# Substitutions in a minibinder against a calponin-homology domain protein

The target is a calponin-homology (CH) domain-containing protein from Clupeocephala.

Target sequence: MEWRQQTSVSCADAFTEAQRWIEEVTGKSFGCNNFRAALENGVLLCDLINQLKPGIIKRLNRLSTPIAGLDNVSVFLKACGKLGLNVSQLFHPGDLQDLSTRVLITIYWLGRKAHLDPFYSGPQLNFKAFEGLLGLALSKVNLLFRLPVMHSWSTHFSC

Starting binder sequence: SSEEERRRLRRRLRRLIRSFRALVRRFERPRRNPGGSSEEAEERIDRMLAALISLLSQILNVIREMRRS

Backbone model:
């Protein structure tokens, strides 16, 4: 109970900053306060990486079907790989549905790539806003270290 | 075998957790020597954050693999 409440609070700054940065880079609004709903069709994510590296995604499916959304997310993740992110830095499509910290981690690494790119002159991600993920992770790691049975670990890393 | 893979994942997870906790303590510790330029201090903090996020990603990956085995 208590660690789940701490988990929610410690993620808030990273979600707020990720939204701010995506909106400023793309020039488009989430239109709502629901992080999953705004990103699950993959359109904003594809627009984001196209601003970071123009032309990296050539086709984008703007239909509002679940298949179009899944395709866009898959195309986005492939483009992240082309930009130099490795598989450990990437979320899986299901992570969008669960609002996993892995989605925030991928956005963090994109922000680092943009920061280091001499040809990118757009808005910068505030890396300090992601420090809250460390507090959450340490709390969960400390609980897991004290637990004798590993199968209970799966319930501690959901937001 | 599946049992060997689970043992390998547990060993890797333990090593990753140990490294993560050690680095978090360095990150949270007030710097005994905060001197140098503000830019150098900020750069060092950014590098430590990146290393911690990398370790977190690896921990999450091992946990996901353990769920599948």
């Amino acid at each position: 109970m208590e660690w789940r409440q701490q988990t929610s609070v410690s993620c808030a700054d990273a979600f707020t900053e990720a939204q701010r940065w995506i909106e400023e880079v793309t020039g488009k609004s989430f239109g709502c306060n629901n992080f999953r709903a705004a990103l699950e069709n993959g359109v904003l994510l594809c627009d984001l990486i196209n601003q970071l590296k123009p032309g990296i995604i050539k086709r984008l499916n703007r239909l509002s079907t679940p298949i179009a959304g899944l395709d866009n997310v898959s195309v986005f993740l492939k483009a992240c790989g082309k930009l130099g992110l490795n598989v450990s830095q990437l979320f899986h499509p299901g992570d969008l549905q669960d609002l996993s910290t892995r989605v925030l981690i991928t956005i963090y690494w994109l922000g680092r790539k943009a920061h280091l790119d001499p040809f990118y002159s757009g808005p910068q991600l505030n890396f300090k806003a992601f420090e809250g993920l460390l507090g959450l992770a340490l709390s969960k790691v400390n609980l897991l270290f004290r637990l004798p049975v590993m199968h209970s670990w799966s319930t501690h890393f959901s937001c | 075998s599946s049992e060997e893979e689970r043992r390998r994942l547990r060993r890797r997870l333990r090593r990753l957790i140990r490294s993560f906790r050690a680095l978090v303590r360095r990150f949270e510790r007030p710097r005994r020597n905060p001197g140098g330029s503000s830019e150098e201090a900020e750069e060092r903090i950014d590098r430590m954050l990146a290393a911690l996020i990398s370790l977190l990603s690896q921990i999450l990956n091992v946990i996901r693999e353990m769920r599948r085995s």

All structures and effects on binding described here are computed predictions, not measurements.

## Trial 1: I45P

With I45P, predicted affinity holds about level. Ile45, in the binder's second helix, only grazes the target's Glu131, and proline makes no lasting contact. Binder Phe27 and Glu42 lose their contacts with target Glu131 and Lys128, while binder Leu60 gains a backbone hydrogen bond to target Arg102. Proline usually strains a helix, so the tolerance is surprising, though this side chain has little contact to lose. The starting design remains the running best.

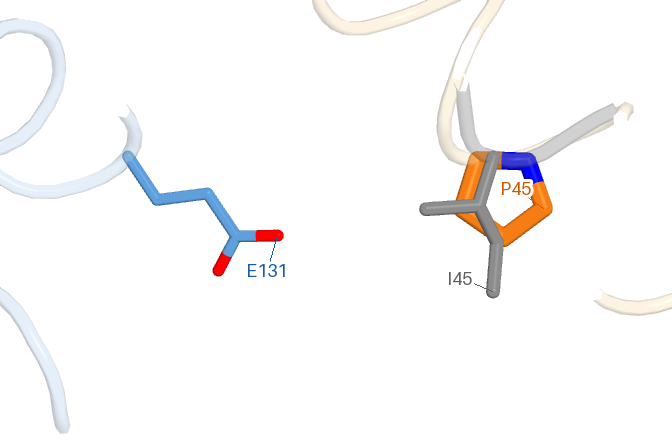
I45P near target Glu131, with the old side chain in gray, the new one in orange and target residues in blue. In every panel, a dashed line is a polar contact in that particular model; the text goes by what most predictions agree on, which may be fewer bonds.

## Trial 2: I53W

Carrying I53W, the binder is predicted to bind far more weakly than the running best. Ile53, in the second helix, nestles against the target's Ile105, Tyr108 and Trp109. With tryptophan there, no reliable bound arrangement emerges. The large, rigid indole probably cannot fit this hydrophobic site, and Ile53 stays.

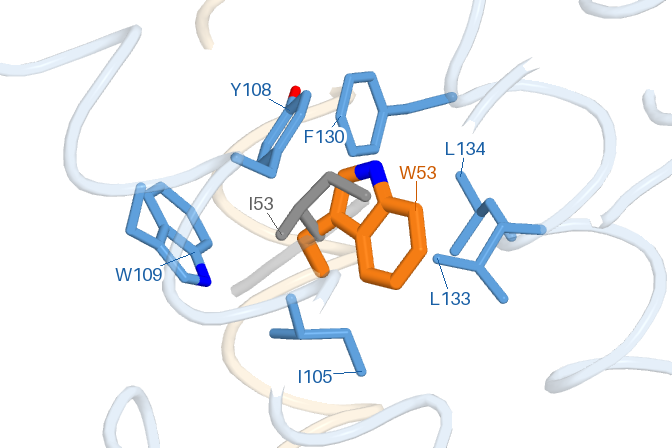
I53W among target Ile105, Tyr108, Trp109 and Leu134.

## Trial 3: L13Q

L13Q seems to hurt predicted binding. Leu13, in the binder's first helix, brushes the target's Met150, whereas glutamine finds no steady partner. A new contact between binder Val24 and target Trp3 does not compensate. A polar amide may suit this hydrophobic edge poorly, or may weaken the binder's own core. The substitution is dropped.

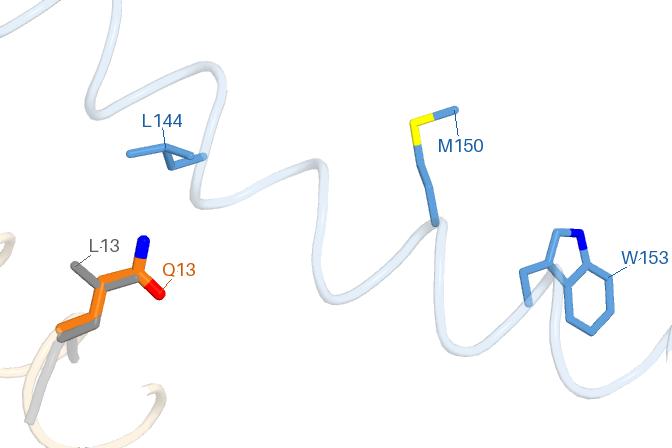
L13Q beside target Leu144, Met150 and Trp153.

## Trial 4: D46E + L56V

Predicted affinity is sharply down for D46E + L56V. Both positions lie in the binder's second helix, where Asp46 lightly touches the target's Tyr108, Arg112 and Phe127, and Leu56 rests on target Ile105 and Ala137. The variant cannot be placed on the target with confidence. Valine is shorter than leucine and less suited to helices, while glutamate pushes the negative charge farther out. Either could be responsible, and neither is kept.

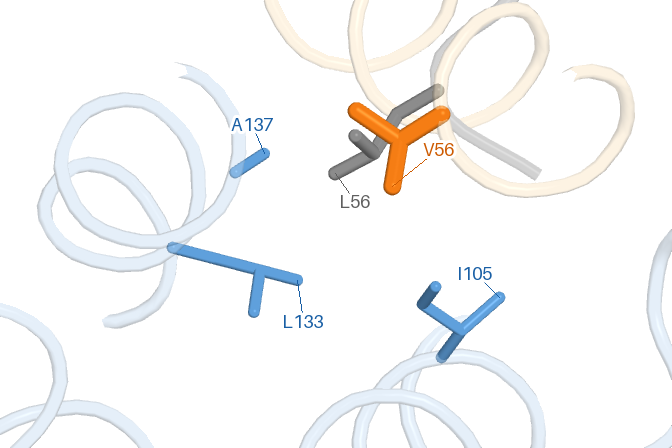
L56V near target Ile105, Leu133 and Ala137.

## Trial 5: L56M + L60M

As a result of L56M + L60M, predicted affinity decreases greatly. Binder Leu56 covers the target's Ile105 and Ala137, and Leu60, one turn along, lies against target Arg102 and Phe157. The double variant has no dependable binding position. Methionine preserves hydrophobicity, so the loss may reflect its greater flexibility or unbranched shape at one or both sites. The leucines stay.

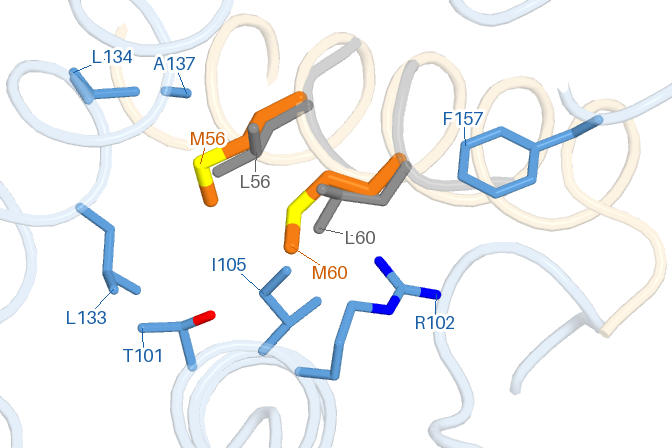
L56M + L60M with target Arg102, Ile105, Ala137 and Phe157.

## Trial 6: E28R + I45L

Carrying E28R + I45L, the binder improves on the running best in predicted binding. Glu28, in the first helix, only skims the target's Leu138, but arginine reaches target Trp3, whose aromatic ring suits its long chain and flat, charged tip. Binder Leu45 has no steady target contact, though leucine may stabilize the second helix. Binder Phe20 also gains a contact with target Leu134. The credit cannot be divided, and both substitutions enter the running best.

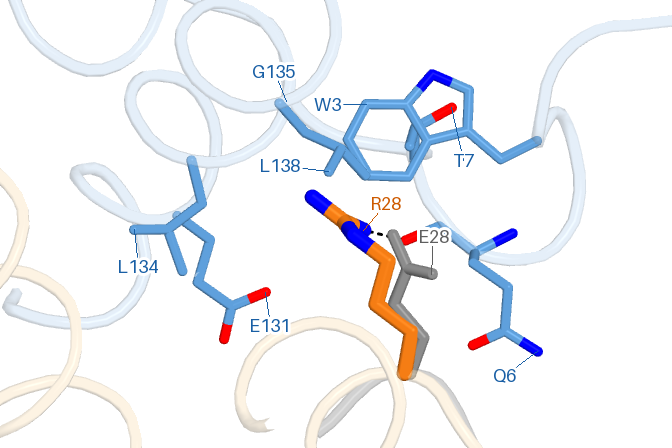
E28R near target Trp3, Glu131 and Leu138.

## Trial 7: F20I + I59V

F20I + I59V appears to hurt predicted binding badly. Phe20, in the binder's first helix, spans the target's Leu134, Ala137 and Leu138, of which isoleucine retains only Leu138. In the second helix, Val59 touches target Phe157, where Ile59 has no steady contact. The binder shifts, and its Phe27 loses target Glu131 and Leu134. Losing the broad aromatic ring is a plausible cause, although it is not tested alone. The pair is discarded.

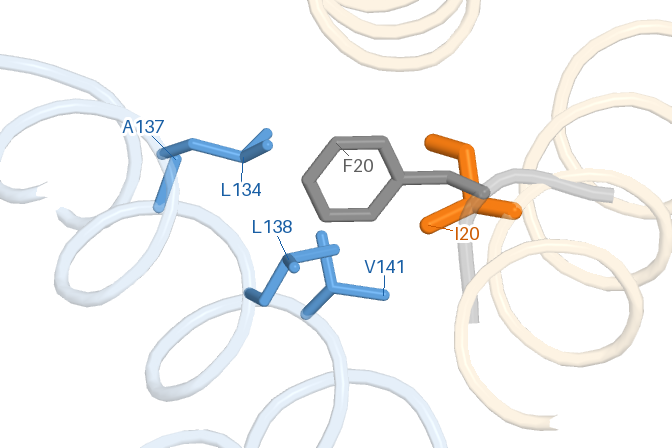
F20I against target Leu134, Ala137, Leu138 and Val141.

## Trial 8: F27N + L49W

For F27N + L49W, computed affinity is far down. Phe27 in the binder's first helix and Leu49 in its second both lean on the target's Glu131 and Leu134, and Leu49 also meets target Phe127. No convincing complex is predicted for the variant. Asparagine removes hydrophobic surface and tryptophan may crowd the same patch, so either could explain the loss. Neither is retained.

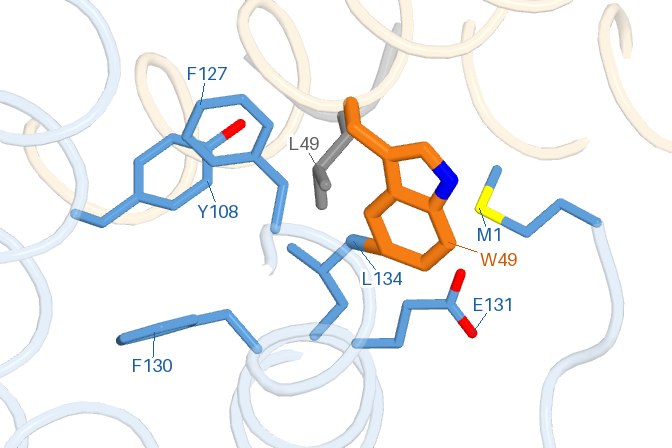
L49W among target Tyr108, Phe127, Glu131 and Leu134.

## Trial 9: R21H + L52I

As a result of R21H + L52I, predicted affinity decreases. In the binder's first helix, histidine preserves Arg21's hydrogen bond to target Asn142 but not its packing on target Leu138 and Val141. In the second, Ile52 touches target Leu134 just as Leu52 does.

The binder shifts, however. Its Phe20 trades target Leu134 for Val141, its Leu49 leaves target Phe127, and its Asn61 loses a hydrogen bond to target Arg102, although its Ser54 gains target Trp109. Altered side-chain shape at either position may reseat the helices. The running best is unchanged.

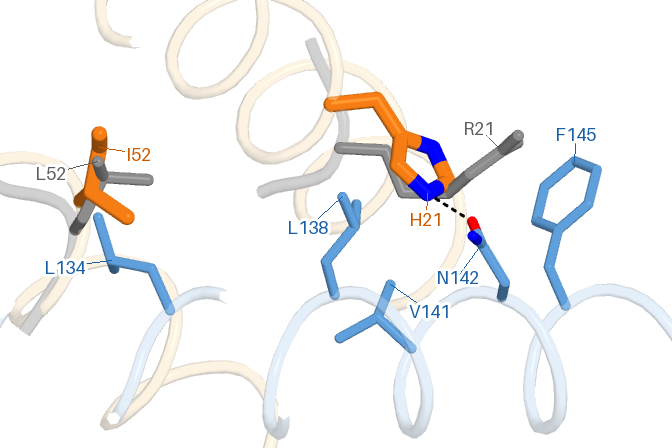
R21H + L52I with target Leu134, Leu138, Val141 and Asn142.

## Trial 10: S57L

Carrying S57L, the binder is severely impaired in predicted binding. Ser57, in the second helix, hydrogen-bonds to the backbone of the target's Ser88 and sits against target Ile105. The leucine variant finds no credible placement. Leucine cannot form that side-chain hydrogen bond and probably needs more room than the site offers, so serine stays.

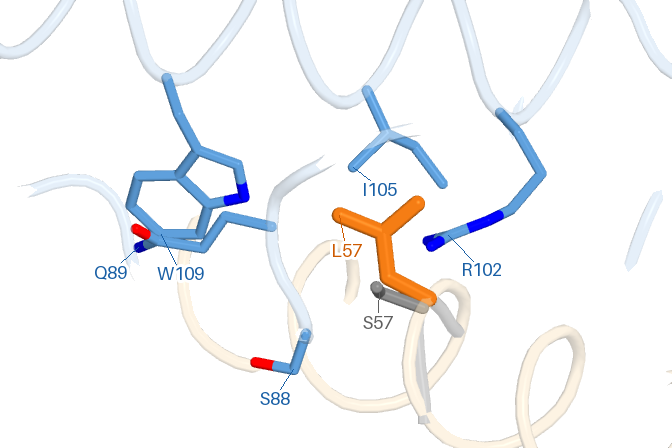
S57L laid onto the earlier design's pose, near target Ser88, Ile105 and Trp109.

## Trial 11: R28M + S57R

R28M + S57R seems to do great harm to predicted binding. Methionine replaces the binder arginine that lies on target Trp3, and arginine replaces the small binder serine beside target Ser88 and Ile105. Again the bound arrangement is uncertain. Since leucine alone at position 57 is so costly, crowding there is a likely explanation, and the effect of R28M remains unknown. Both are dropped.

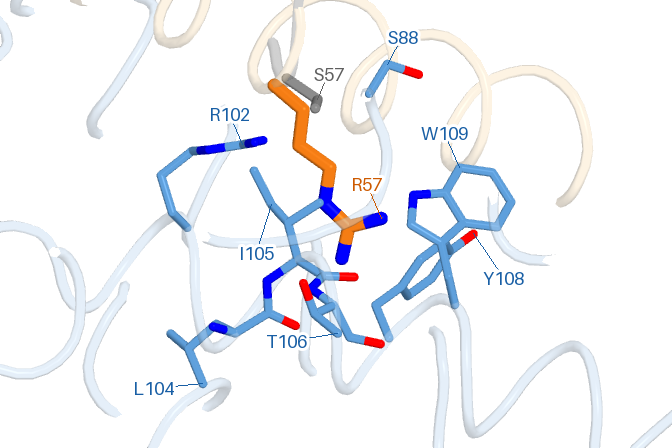
S57R laid onto the earlier design's pose, near target Ser88, Arg102, Ile105 and Trp109.

## Trial 12: L56F

Predicted affinity is essentially flat for L56F. Phenylalanine keeps the binder leucine's contacts with target Ile105 and Ala137. Elsewhere, binder Phe20 gains target Val141 and binder Leu13 loses target Met150. The site evidently has room for a ring, so excess bulk at position 56 is unlikely to explain trial 5. Leu56 remains in the running best.

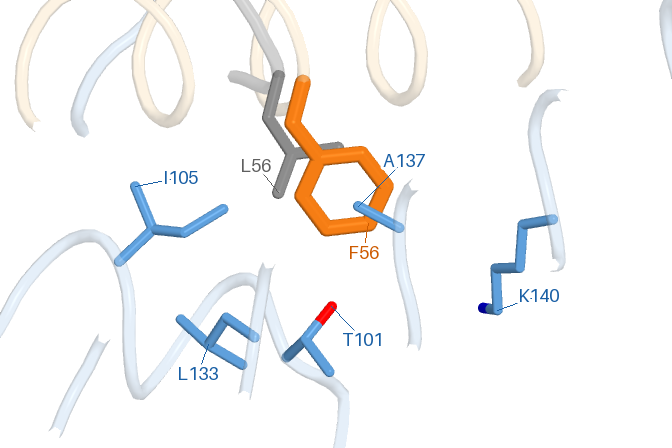
L56F against target Ile105, Leu133 and Ala137.

## Trial 13: P30H

As a result of P30H, predicted affinity increases greatly. Neither residue at this position, late in the binder's first helix, makes steady contact with the target. The neighboring binder Arg31, however, gains a salt bridge to target Glu131, while also approaching the like-charged target Lys128. Removing proline's backbone constraint may let the helix end present Arg31 better, so the benefit need not be specific to histidine. P30H joins the running best.

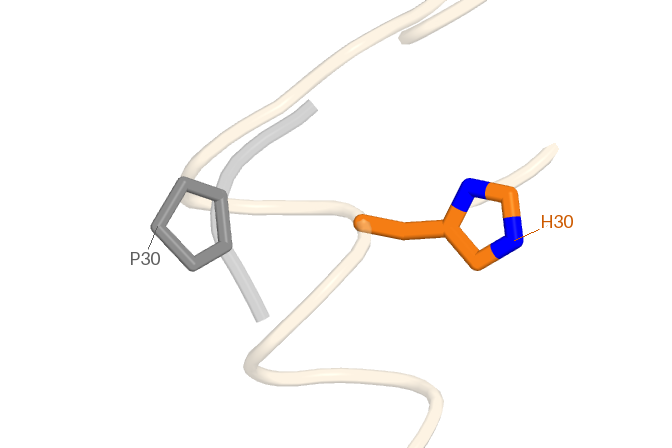
P30H, with the old binder laid onto the new pose and no target residue close enough to draw.

## Trial 14: E42R

Carrying E42R, the binder roughly matches the running best in predicted binding. Glu42, in the second helix, forms a salt bridge with target Lys128. Arginine pairs with target Glu131 instead, but remains against the now like-charged Lys128. Binder Arg31 moves away from that lysine, and binder Asp46 exchanges its salt bridge to target Arg112 for packing on target Phe127. Binder Arg10 and Leu13 gain target Met150 and Trp153, respectively. Gains and losses apparently cancel, and Glu42 stays.

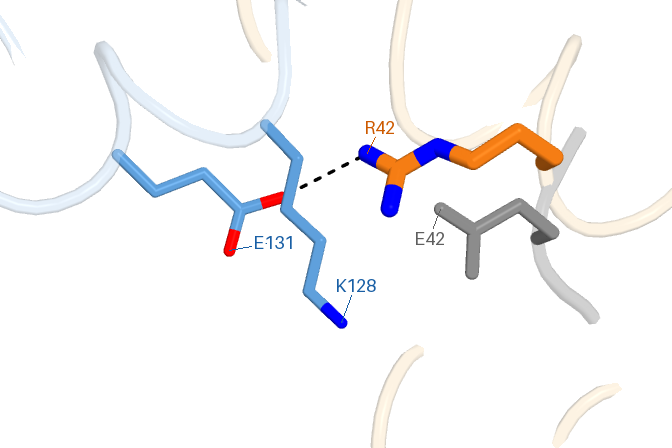
E42R beside target Lys128 and Glu131.

## Trial 15: N61H

N61H seems to help predicted binding. Asn61, in the binder's second helix, touches the target's Ser88, and histidine extends this contact to target Val87. Its ring offers a broader packing surface while remaining polar, which plausibly suits this mixed patch. Binder Arg31 also no longer sits close to the like-charged target Lys128. The substitution is carried forward.

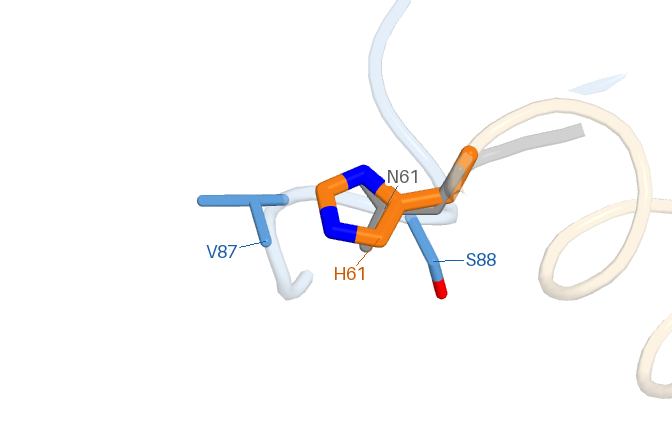
N61H against target Val87 and Ser88.

## Trial 16: R64H

With R64H, computed affinity is about level. Arg64, late in the binder's second helix, lies against the target's His92 and Arg102 and forms a salt bridge with target Asp95. Histidine keeps only the His92 contact. Relief from repulsion by Arg102 may offset the lost salt bridge. The running best retains Arg64.

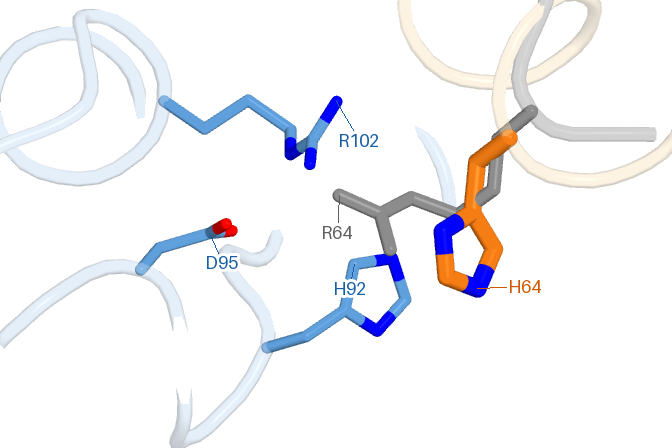
R64H near target His92, Asp95 and Arg102.

## Trial 17: R21Q + I53M

With R21Q + I53M, predicted affinity holds roughly steady. Binder Gln21 maintains the hydrogen bond to target Asn142 and rests on target Leu138 rather than Val141. Binder Met53 preserves the contacts with target Ile105, Tyr108 and Trp109, suggesting that a flexible chain can adapt where tryptophan cannot. Neither substitution is adopted.

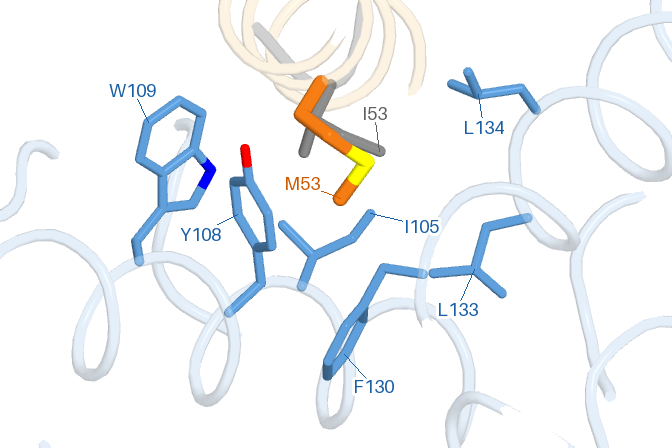
I53M among target Ile105, Tyr108, Trp109 and Leu134.

## The final design

The best design overall comes from trial 15 and carries E28R + P30H + I45L + N61H. Its interface is modelled with confidence, and it is predicted to bind far better than the starting design.

Final binder sequence: SSEEERRRLRRRLRRLIRSFRALVRRFRRHRRNPGGSSEEAEERLDRMLAALISLLSQILHVIREMRRS

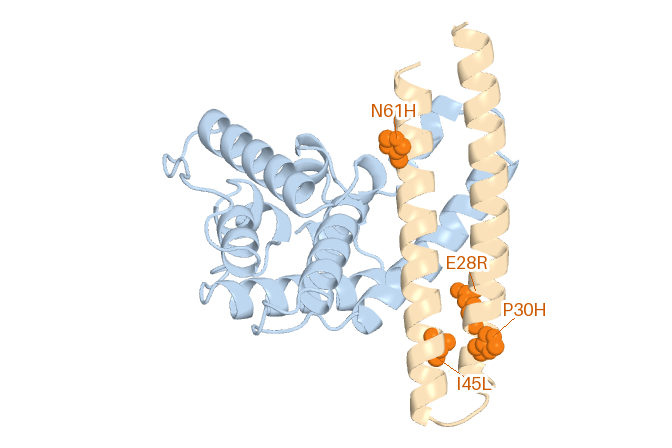
The final complex, with the target in pale blue, the binder in pale orange and side chains that differ from the start as orange spheres.

## What the target wants from a binder

The predictions favor a closely fitted hydrophobic center. Binder Phe20, Phe27, Leu49 and Leu52 gather around target Leu134, while binder Ile53, Leu56 and Leu60 cover the surface from target Trp109 and Ile105 to Phe157. Binder Ile17 and Ile63 extend this packing to target Val141 and Trp153. Position 53 suits isoleucine and appears to accept methionine, position 56 takes leucine or phenylalanine, and position 57 favors the small, hydrogen-bonding serine.

Around this center, the predictions favor histidine at binder position 61, a long hydrogen-bonding side chain at 21 for target Asn142, and Arg28 together with Leu45. The largest gain comes from replacing binder Pro30 with histidine, possibly by letting Arg31 reach target Glu131. Binder Glu42, Asp46 and Arg64 pair with target Lys128, Arg112 and Asp95, although positions 42 and 64 tolerate other chemistry.

The predictions argue against tryptophan at binder position 53, large side chains at 57 and glutamine at 13. They also counsel caution in changing Phe20, Phe27, Leu49 or Leu60, or placing valine or methionine at 56, though that evidence comes only from paired substitutions.